Target, a proteic killer suppression protein from Chitinophagaceae: MEIVFKNQELEDIFRTGKETGKPRYGQVIVKAFVKTVIILKRAPNTMLLTKLRSLHFEALKHDLKGYHSVRVNDQYRLVFKVVKKGLKVRIMVETIEIYSLEDYH

Starting binder, a 121-residue nanobody: EVQLLESGGGLVQPGGSLRLSCAASGFTVNNYRMSWVRQAPGKGPEWVSGILRGVNVGYYAASVKGRFTISRDNSKNTLYLQMNSLRAEDTAVYYCARRRSFRDPGSYDPRGQGTLVTVSS

The two are predicted to dock like this:
């Protein structure tokens, strides 16, 4: 799927594999985040994500209705939107818009 | 040590606008998912709006969507709520809150006294 970052810090981390300045997540989380984004990028559609049990792909409820998440590790979830882009009826691709990396607990 | 100070409330006519502020100290607002919650007289708390961690992207209750805009100014460590097209049912004390639970929308940590918004003719 195509990946669009709505979060500049996360885009920079994905491009470089590193945090700039004082670490907020740490190396372990950064590596897990990069792996998770690569999985999303390689997946052909969101139907495949539902079959990857370790991702815990879910539609969020209540105040985050309209967003989705996948597991990065036991502590963090990646929060994103799934949007359709291109010509509506004839050329529809699912695009992952990445918004935040949220502390799960 | 964590403190939230809400301000900008007042009396306004229906259809009017107000901008609420939430000055935070003891933590960095950008590092947390933040929310506005309101409590009308004789009612329980109602979630109004939230903003995602690390990005200036808001989400809204259906009752305020299209009328209210949440934002954050990281240089001032301050959360805002721009309220437009105000209605009588928006009358409440408004609190900003730091969200603690990702999955539970009822998990708030309000720290301030709130700011009163009264919408009346």
């Amino acid at each position: 799927m195509e990946i669009v970052f709505k979060n500049q810090e996360l885009e920079d981390i994905f491009r470089t594999g590193k945090e700039t300045g004082k670490p907020r997540y740490g190396q372990v989380i950064v590596k897990a985040f990069v792996k998770t984004v690569i999985i999303l990028k390689r997946a052909p559609n969101t139907m495949l994500l539902t079959k990857l049990r370790s991702l815990h792909f879910e539609a969020l409820k209540h105040d985050l209705k309209g967003y989705h998440s996948v597991r990065v590790n036991d502590q963090y979830r990646l929060v994103f939107k799934v949007v359709k882009k291109g010509l509506k009826v004839r050329i529809m691709v699912e695009t992952i818009e990445i918004y935040s990396l949220e502390d799960y607990h | 040590e964590v403190q939230l100070l809400e301000s900008g409330g007042g009396l306004v006519q229906p259809g009017g606008s107000l901008r609420l502020s939430c000055a935070a100290s003891g933590f960095t607002v950008n590092n947390y998912r933040m929310s506005w919650v309101r409590q009308a007289p004789g009612k329980g708390p109602e979630w109004v709006s939230g903003i995602l961690r690390g990005v200036n992207v808001g989400y809204y209750a259906a009752s305020v969507k299209g009328r209210f805009t949440i934002s954050r100014d990281n240089s001032k460590n301050t959360l805002y709520l721009q309220m437009n097209s105000l209605r009588a049912e928006d009358t409440a004390v408004y609190y900003c809150a730091r969200r603690r639970s990702f999955r539970d929308p009822g998990s708030y940590d309000p720290r301030g006294q709130g700011t009163l918004v009264t919408v009346s003719s």

The site on the target combined hydrophobic side chains (Leu60, Leu64, Tyr67, Val79, Tyr99, Tyr104) with charged and polar ones (Asn7, Arg24, Asp63, Arg77, Glu102). The nanobody met it through all three CDR loops and framework Trp47. Numbering is sequential along each chain and follows no antibody scheme.

All structures and binding effects described here were computed rather than measured. Each variant was compared with the parent sequence, the best design at that point.

## Variant 1: N31P/R103K

With N31P/R103K introduced, the parent sequence remained the better predicted binder. Binder Asn31 in CDR1 had hydrogen-bonded to target Arg24, and binder Arg103 in CDR3 to target Tyr104. The variant could not be placed reliably, so its contacts offered no explanation.

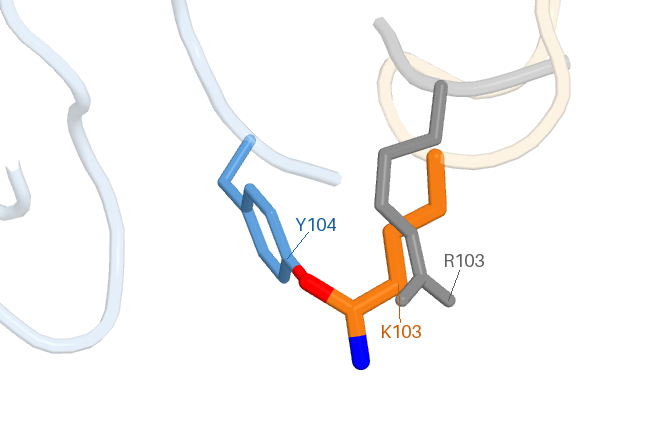
R103K beside target Tyr104, with the old side chain in gray, the new one in orange and target residues in blue. Throughout, dashed lines are the polar contacts of just the one model drawn; the text goes by what most predictions agree on, which may be fewer bonds.

## Variant 2: F102Y/R103F

The binder was altered by F102Y/R103F, and its predicted grip loosened. Binder Phe102 had rested against a patch including target Leu60, Leu64, Val79 and Tyr104. A hydroxyl may have been costly to bury there, but the model was uncertain and binder Arg103 changed too.

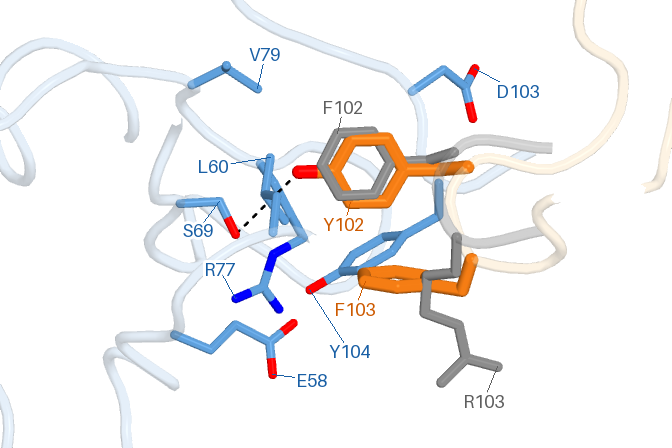
F102Y/R103F near target Leu60, Arg77, Val79 and Tyr104.

## Variant 3: N31Y/R53H

Set against the parent sequence, N31Y/R53H was a weaker predicted binder. Binder Asn31 had bonded to target Arg24, while Arg53 in CDR2 had made a backbone hydrogen bond to target Glu102. No dependable complex emerged to show what the new rings did.

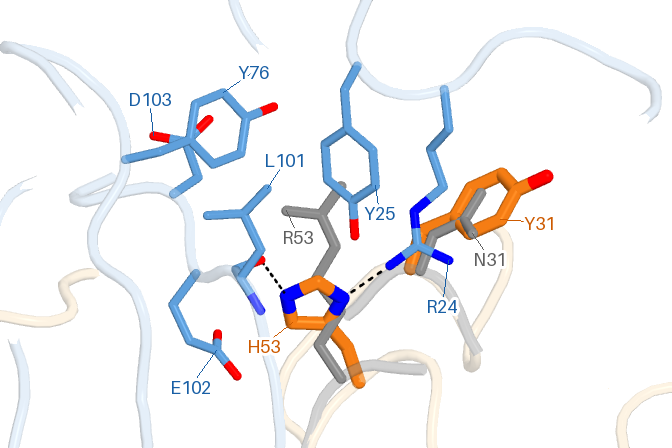
N31Y/R53H near target Arg24, Tyr25 and Glu102.

## Variant 4: R33Y

The R33Y variant was predicted to bind worse. Arg33 in CDR1 had formed a salt bridge with target Asp63 and lain against Glu102. The new geometry was unresolved, but losing a positive charge between two acids was a plausible cause.

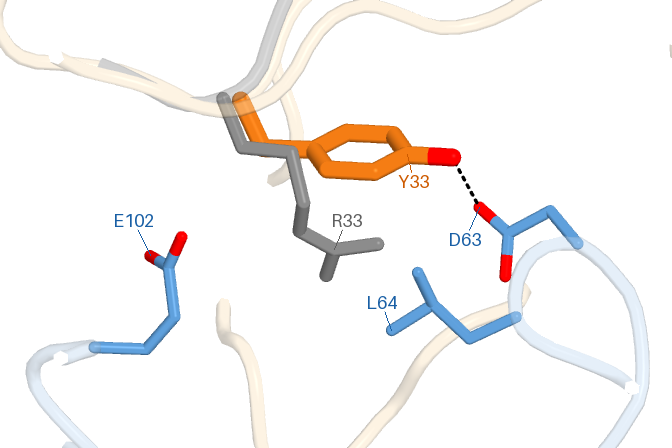
R33Y with target Asp63, Leu64 and Glu102.

## Variant 5: L52F/V55S

The computed binding outlook for L52F/V55S was strongly positive, and it became the parent sequence. Leu52 in CDR2 had contacted target Tyr67 and Tyr99; phenylalanine also reached Leu64, Val79 and Ser100. Binder Ser55 only grazed target Asn7, where valine had packed. Target Glu102 gained a salt bridge from binder Arg33 and lost its backbone hydrogen bond with binder Arg53. Fuller hydrophobic packing may have helped, although neither substitution was tested alone.

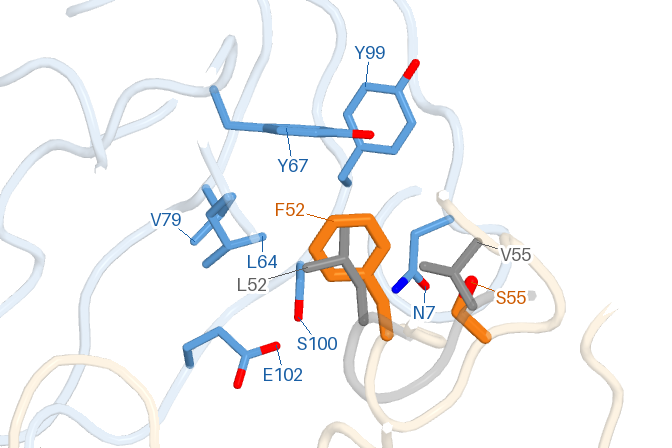
L52F/V55S with target Asn7, Leu64, Tyr67, Val79 and Tyr99.

## Variant 6: N30W/S101H

With N30W/S101H, the parent sequence was roughly matched in predicted binding and was retained. Binder Asn30 had made a backbone hydrogen bond to target Arg24, which tryptophan merely brushed. Binder His101, like the serine before it, stayed peripheral.

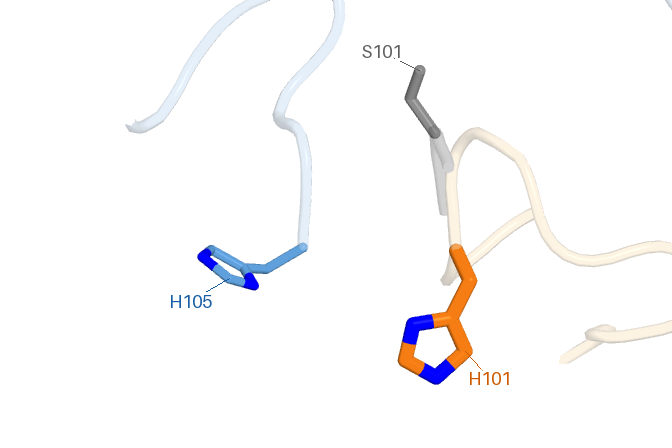
S101H near target His105, with the old binder overlaid on the new pose.

## Variant 7: S101M

S101M left the modelled grip essentially as it was. Binder Ser101 had skimmed target Asp103, Tyr104 and His105, and methionine only grazed Tyr104, apparently finding little to bury against.

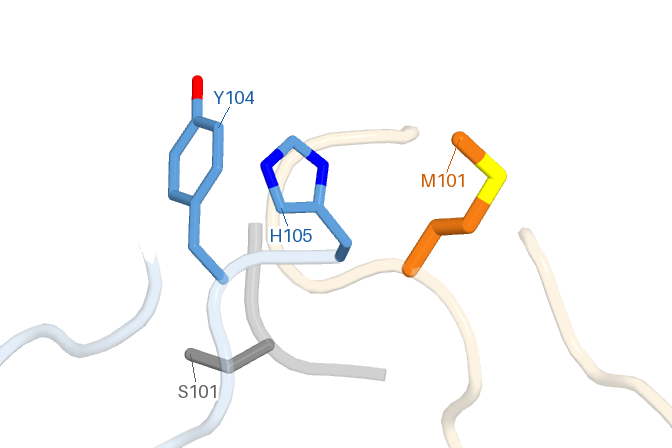
S101M near target Tyr104 and His105, with the old binder overlaid on the new pose.

## Variant 8: F52N/Y59R

Relative to the parent sequence, F52N/Y59R was a far weaker predicted binder. It removed two CDR2 rings: Phe52, which covered the hydrophobic patch, and Tyr59, which hydrogen-bonded to target Asp63 and contacted Leu64. Lost packing was a likely cause, though no reliable structure confirmed it.

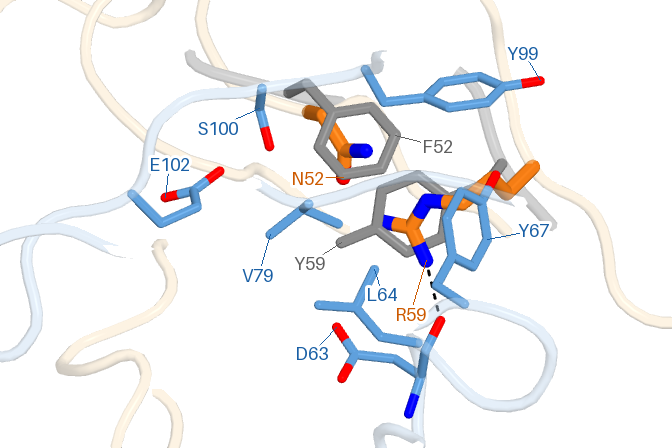
F52N/Y59R with target Asp63, Leu64, Tyr67 and Tyr99.

## Variant 9: F102L

The F102L variant was predicted to bind better and was carried forward. Leucine kept the contacts with target Arg77, Glu102 and Tyr104, exchanged Leu60 for Val79, and added a backbone-to-backbone hydrogen bond with Asp103. The smaller, still nonpolar side chain may have let CDR3 settle against that target strand.

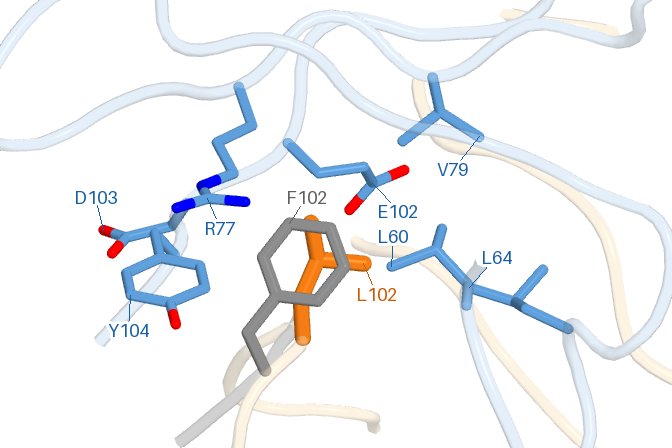
F102L with target Leu60, Arg77, Val79, Asp103 and Tyr104.

## Variant 10: F52N/R53H

The computed outlook for F52N/R53H was strongly negative. Binder Phe52 had spanned the patch around target Tyr67 and Tyr99, and binder Arg53 had leaned on target Glu102. The new complex was uncertain, but a second large drop involving F52N suggested that a small amide could not replace the ring.

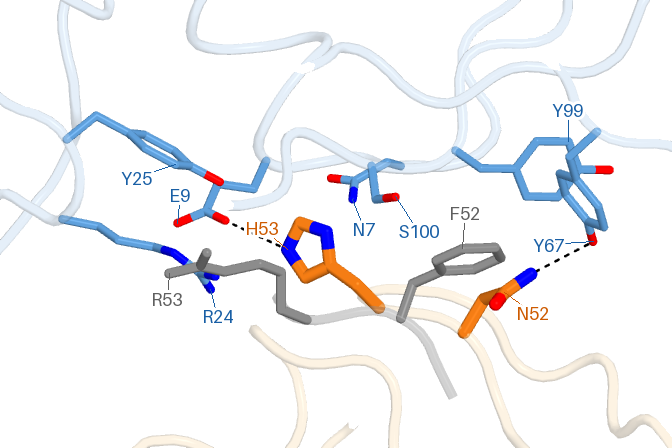
F52N/R53H near target Asn7, Arg24, Tyr67 and Tyr99.

## Variant 11: N31Q/L102H

With N31Q/L102H, the parent sequence remained by far the better predicted binder. Binder Gln31 lost the hydrogen bond to target Arg24. Binder His102 touched target Leu60, Leu64 and Tyr104 but gave up Arg77, Val79, Glu102 and the backbone bond with Asp103. Binder Arg103 also came near the like-charged target Arg77. The polar ring may have unseated CDR3, though its effect was not isolated.

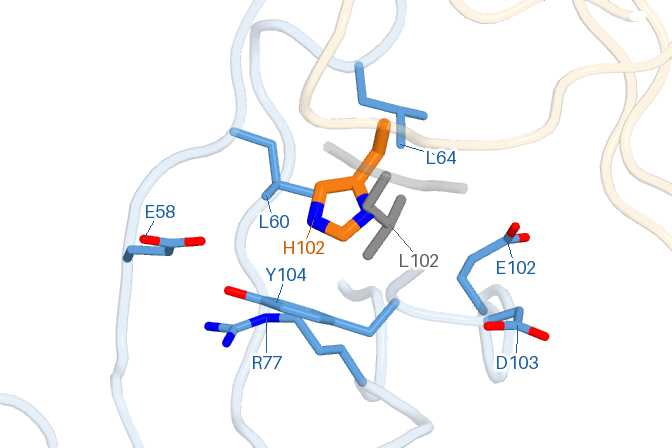
L102H with target Leu60, Leu64, Arg77 and Tyr104.

## Variant 12: R33N/S35R

The binder was altered by R33N/S35R, and its predicted grip held about level. Binder Asn33 hydrogen-bonded to target Glu102 in place of arginine's salt bridges, while binder Arg35 bridged to target Asp63, which serine had scarcely reached. Binder Arg53 also paired with target Glu9. Relocating the CDR1 charge may have supplied compensation that R33Y lacked.

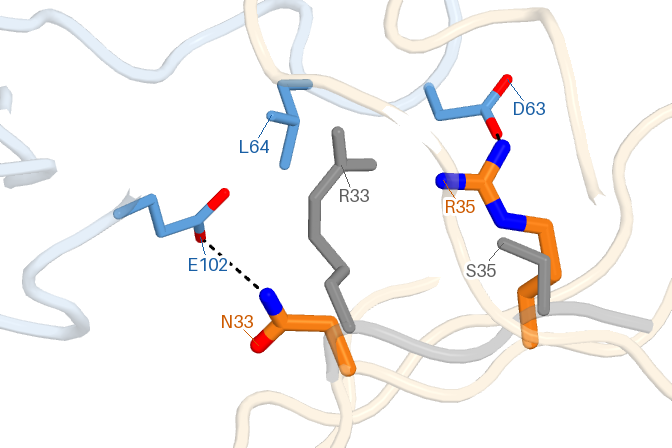
R33N/S35R with target Asp63, Leu64 and Glu102.

## Variant 13: R53P/P105G

Set against the parent sequence, R53P/P105G was a stronger predicted binder and replaced it. Binder Arg53 had sat close to target Arg24; proline removed that charge, packed against target Ser100 and Glu102, and made a backbone hydrogen bond to Asn7. Binder Gly105 largely released target His62, and binder Asn30 gained a hydrogen bond to target Glu9. Relief of repulsion was plausible, but the gain belonged to the pair.

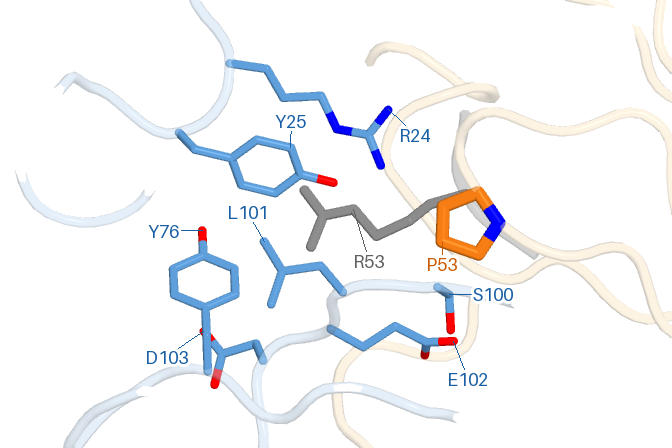
R53P with target Arg24, Ser100 and Glu102.

## Variant 14: P53I/G106A

The P53I/G106A variant was expected to bind about as well. Binder Ile53 kept the backbone bond to target Asn7 and contacted Arg24 and Glu102, suggesting that proline's ring was not essential. Binder position 106 made no lasting contact as either residue.

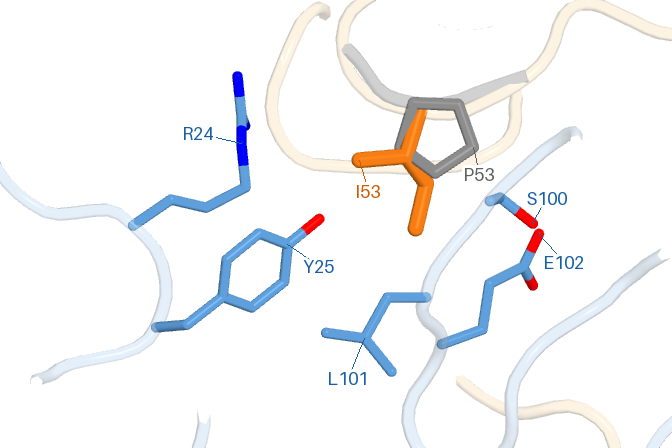
P53I with target Arg24, Ser100 and Glu102.

## Variant 15: N30S/R103K

The computed outlook for N30S/R103K was neutral. Binder Ser30 lost the hydrogen bond to target Glu9, while binder Lys103 preserved the packing and backbone pairing with target Tyr104. A bond between backbones needs no particular side chain, which may explain the tolerance.

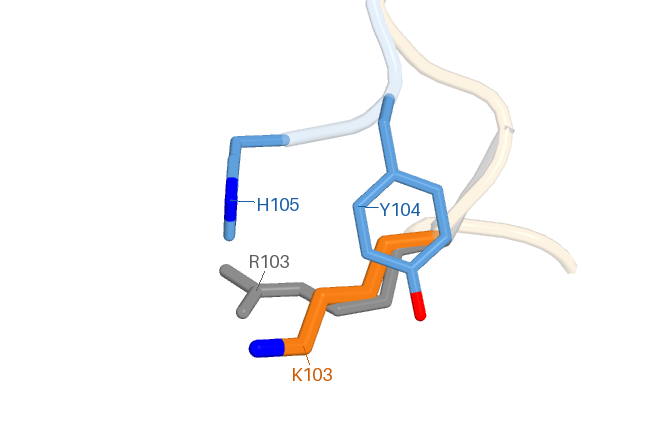
R103K with target Tyr104 and His105.

## Variant 16: Y59H/L102K

With Y59H/L102K, predicted binding fell far short of the parent sequence. Binder His59 bonded to the backbone of target Asp63 and touched Tyr67 but no longer packed against Asp63 or Leu64. Binder Lys102 lost leucine's packing and backbone bond, only brushing target Asp103 and Tyr104. A positive charge was probably ill suited to a hydrophobic patch beside target Arg77, though either substitution could have contributed.

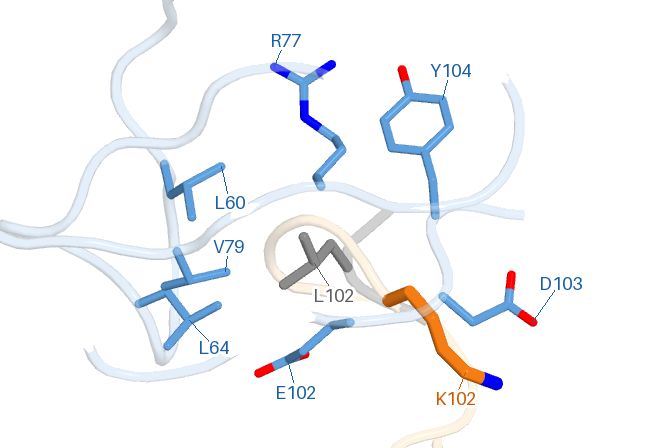
L102K with target Arg77, Val79, Asp103 and Tyr104.

## Variant 17: V57T/R100K

V57T/R100K kept the modelled grip much as it was. Binder Thr57, similar in shape to valine, stayed against target Tyr99 and traded packing with Lys6 for a hydrogen bond to its backbone. Binder position 100 remained marginal to target Asp103.

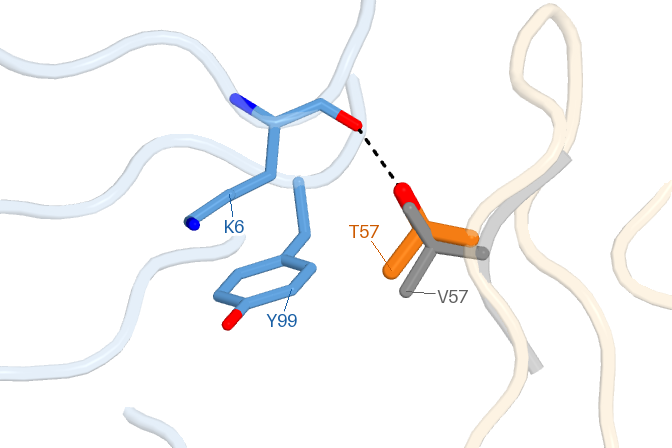
V57T with target Lys6 and Tyr99.

## Variant 18: R99I/G105Q

Compared with the parent sequence, R99I/G105Q was an equivalent predicted binder and was not adopted. Binder Ile99 lost the salt bridge to target Asp63. Binder Gln105 reached beyond glycine to pack against target Leu60 and His62 and bond to the Lys61 backbone, possibly offsetting that loss.

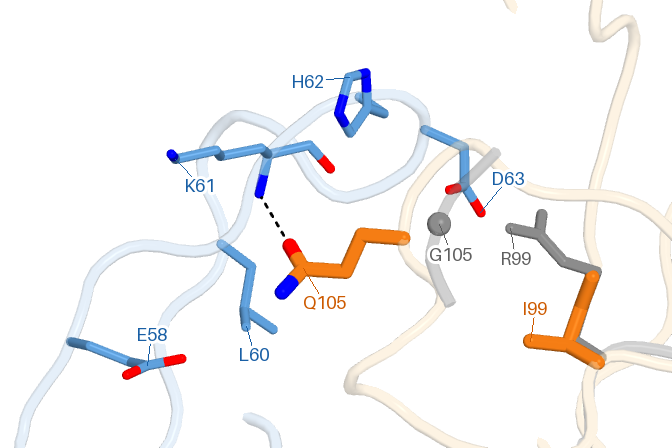
R99I/G105Q with target Leu60, Lys61, His62 and Asp63.

## Final design and target preferences

The best design carried L52F/R53P/V55S/F102L/P105G. It was predicted to bind far better than the start, and its interface was modelled with confidence.

Final sequence: EVQLLESGGGLVQPGGSLRLSCAASGFTVNNYRMSWVRQAPGKGPEWVSGIFPGSNVGYYAASVKGRFTISRDNSKNTLYLQMNSLRAEDTAVYYCARRRSLRDGGSYDPRGQGTLVTVSS

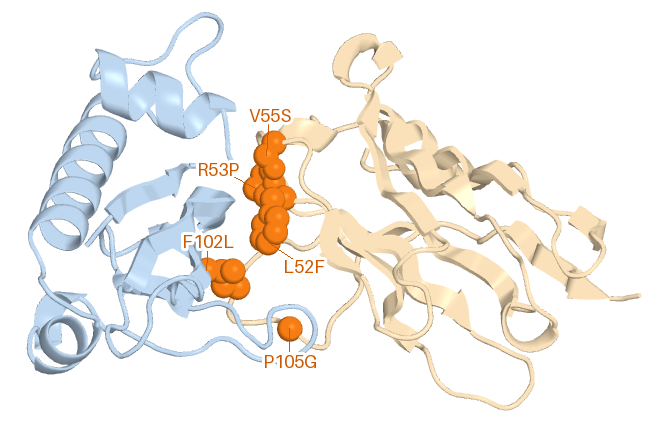
The final complex, with the target in pale blue, the binder in pale orange and side chains that differ from the start as orange spheres.

The predictions favored two hydrophobic anchors on the binder: phenylalanine at 52, over target Leu64, Tyr67 and Tyr99, and leucine at 102, against target Val79 and Tyr104, where CDR3 also paired backbone to backbone. They favored a CDR1 arginine, at 33 or 35, within reach of target Asp63, and an uncharged proline or isoleucine at binder position 53, near target Arg24. Binder Tyr59 and Asn31 appeared worth keeping, whereas binder positions 30, 57, 100, 101 and 106 tolerated the substitutions tried.

The predictions disfavored polar or charged replacements at either anchor and uncompensated loss of the CDR1 charge. Of these preferences, only leucine over phenylalanine at 102 and arginine over tyrosine at 33 rested on single substitutions; the others were inferred from pairs.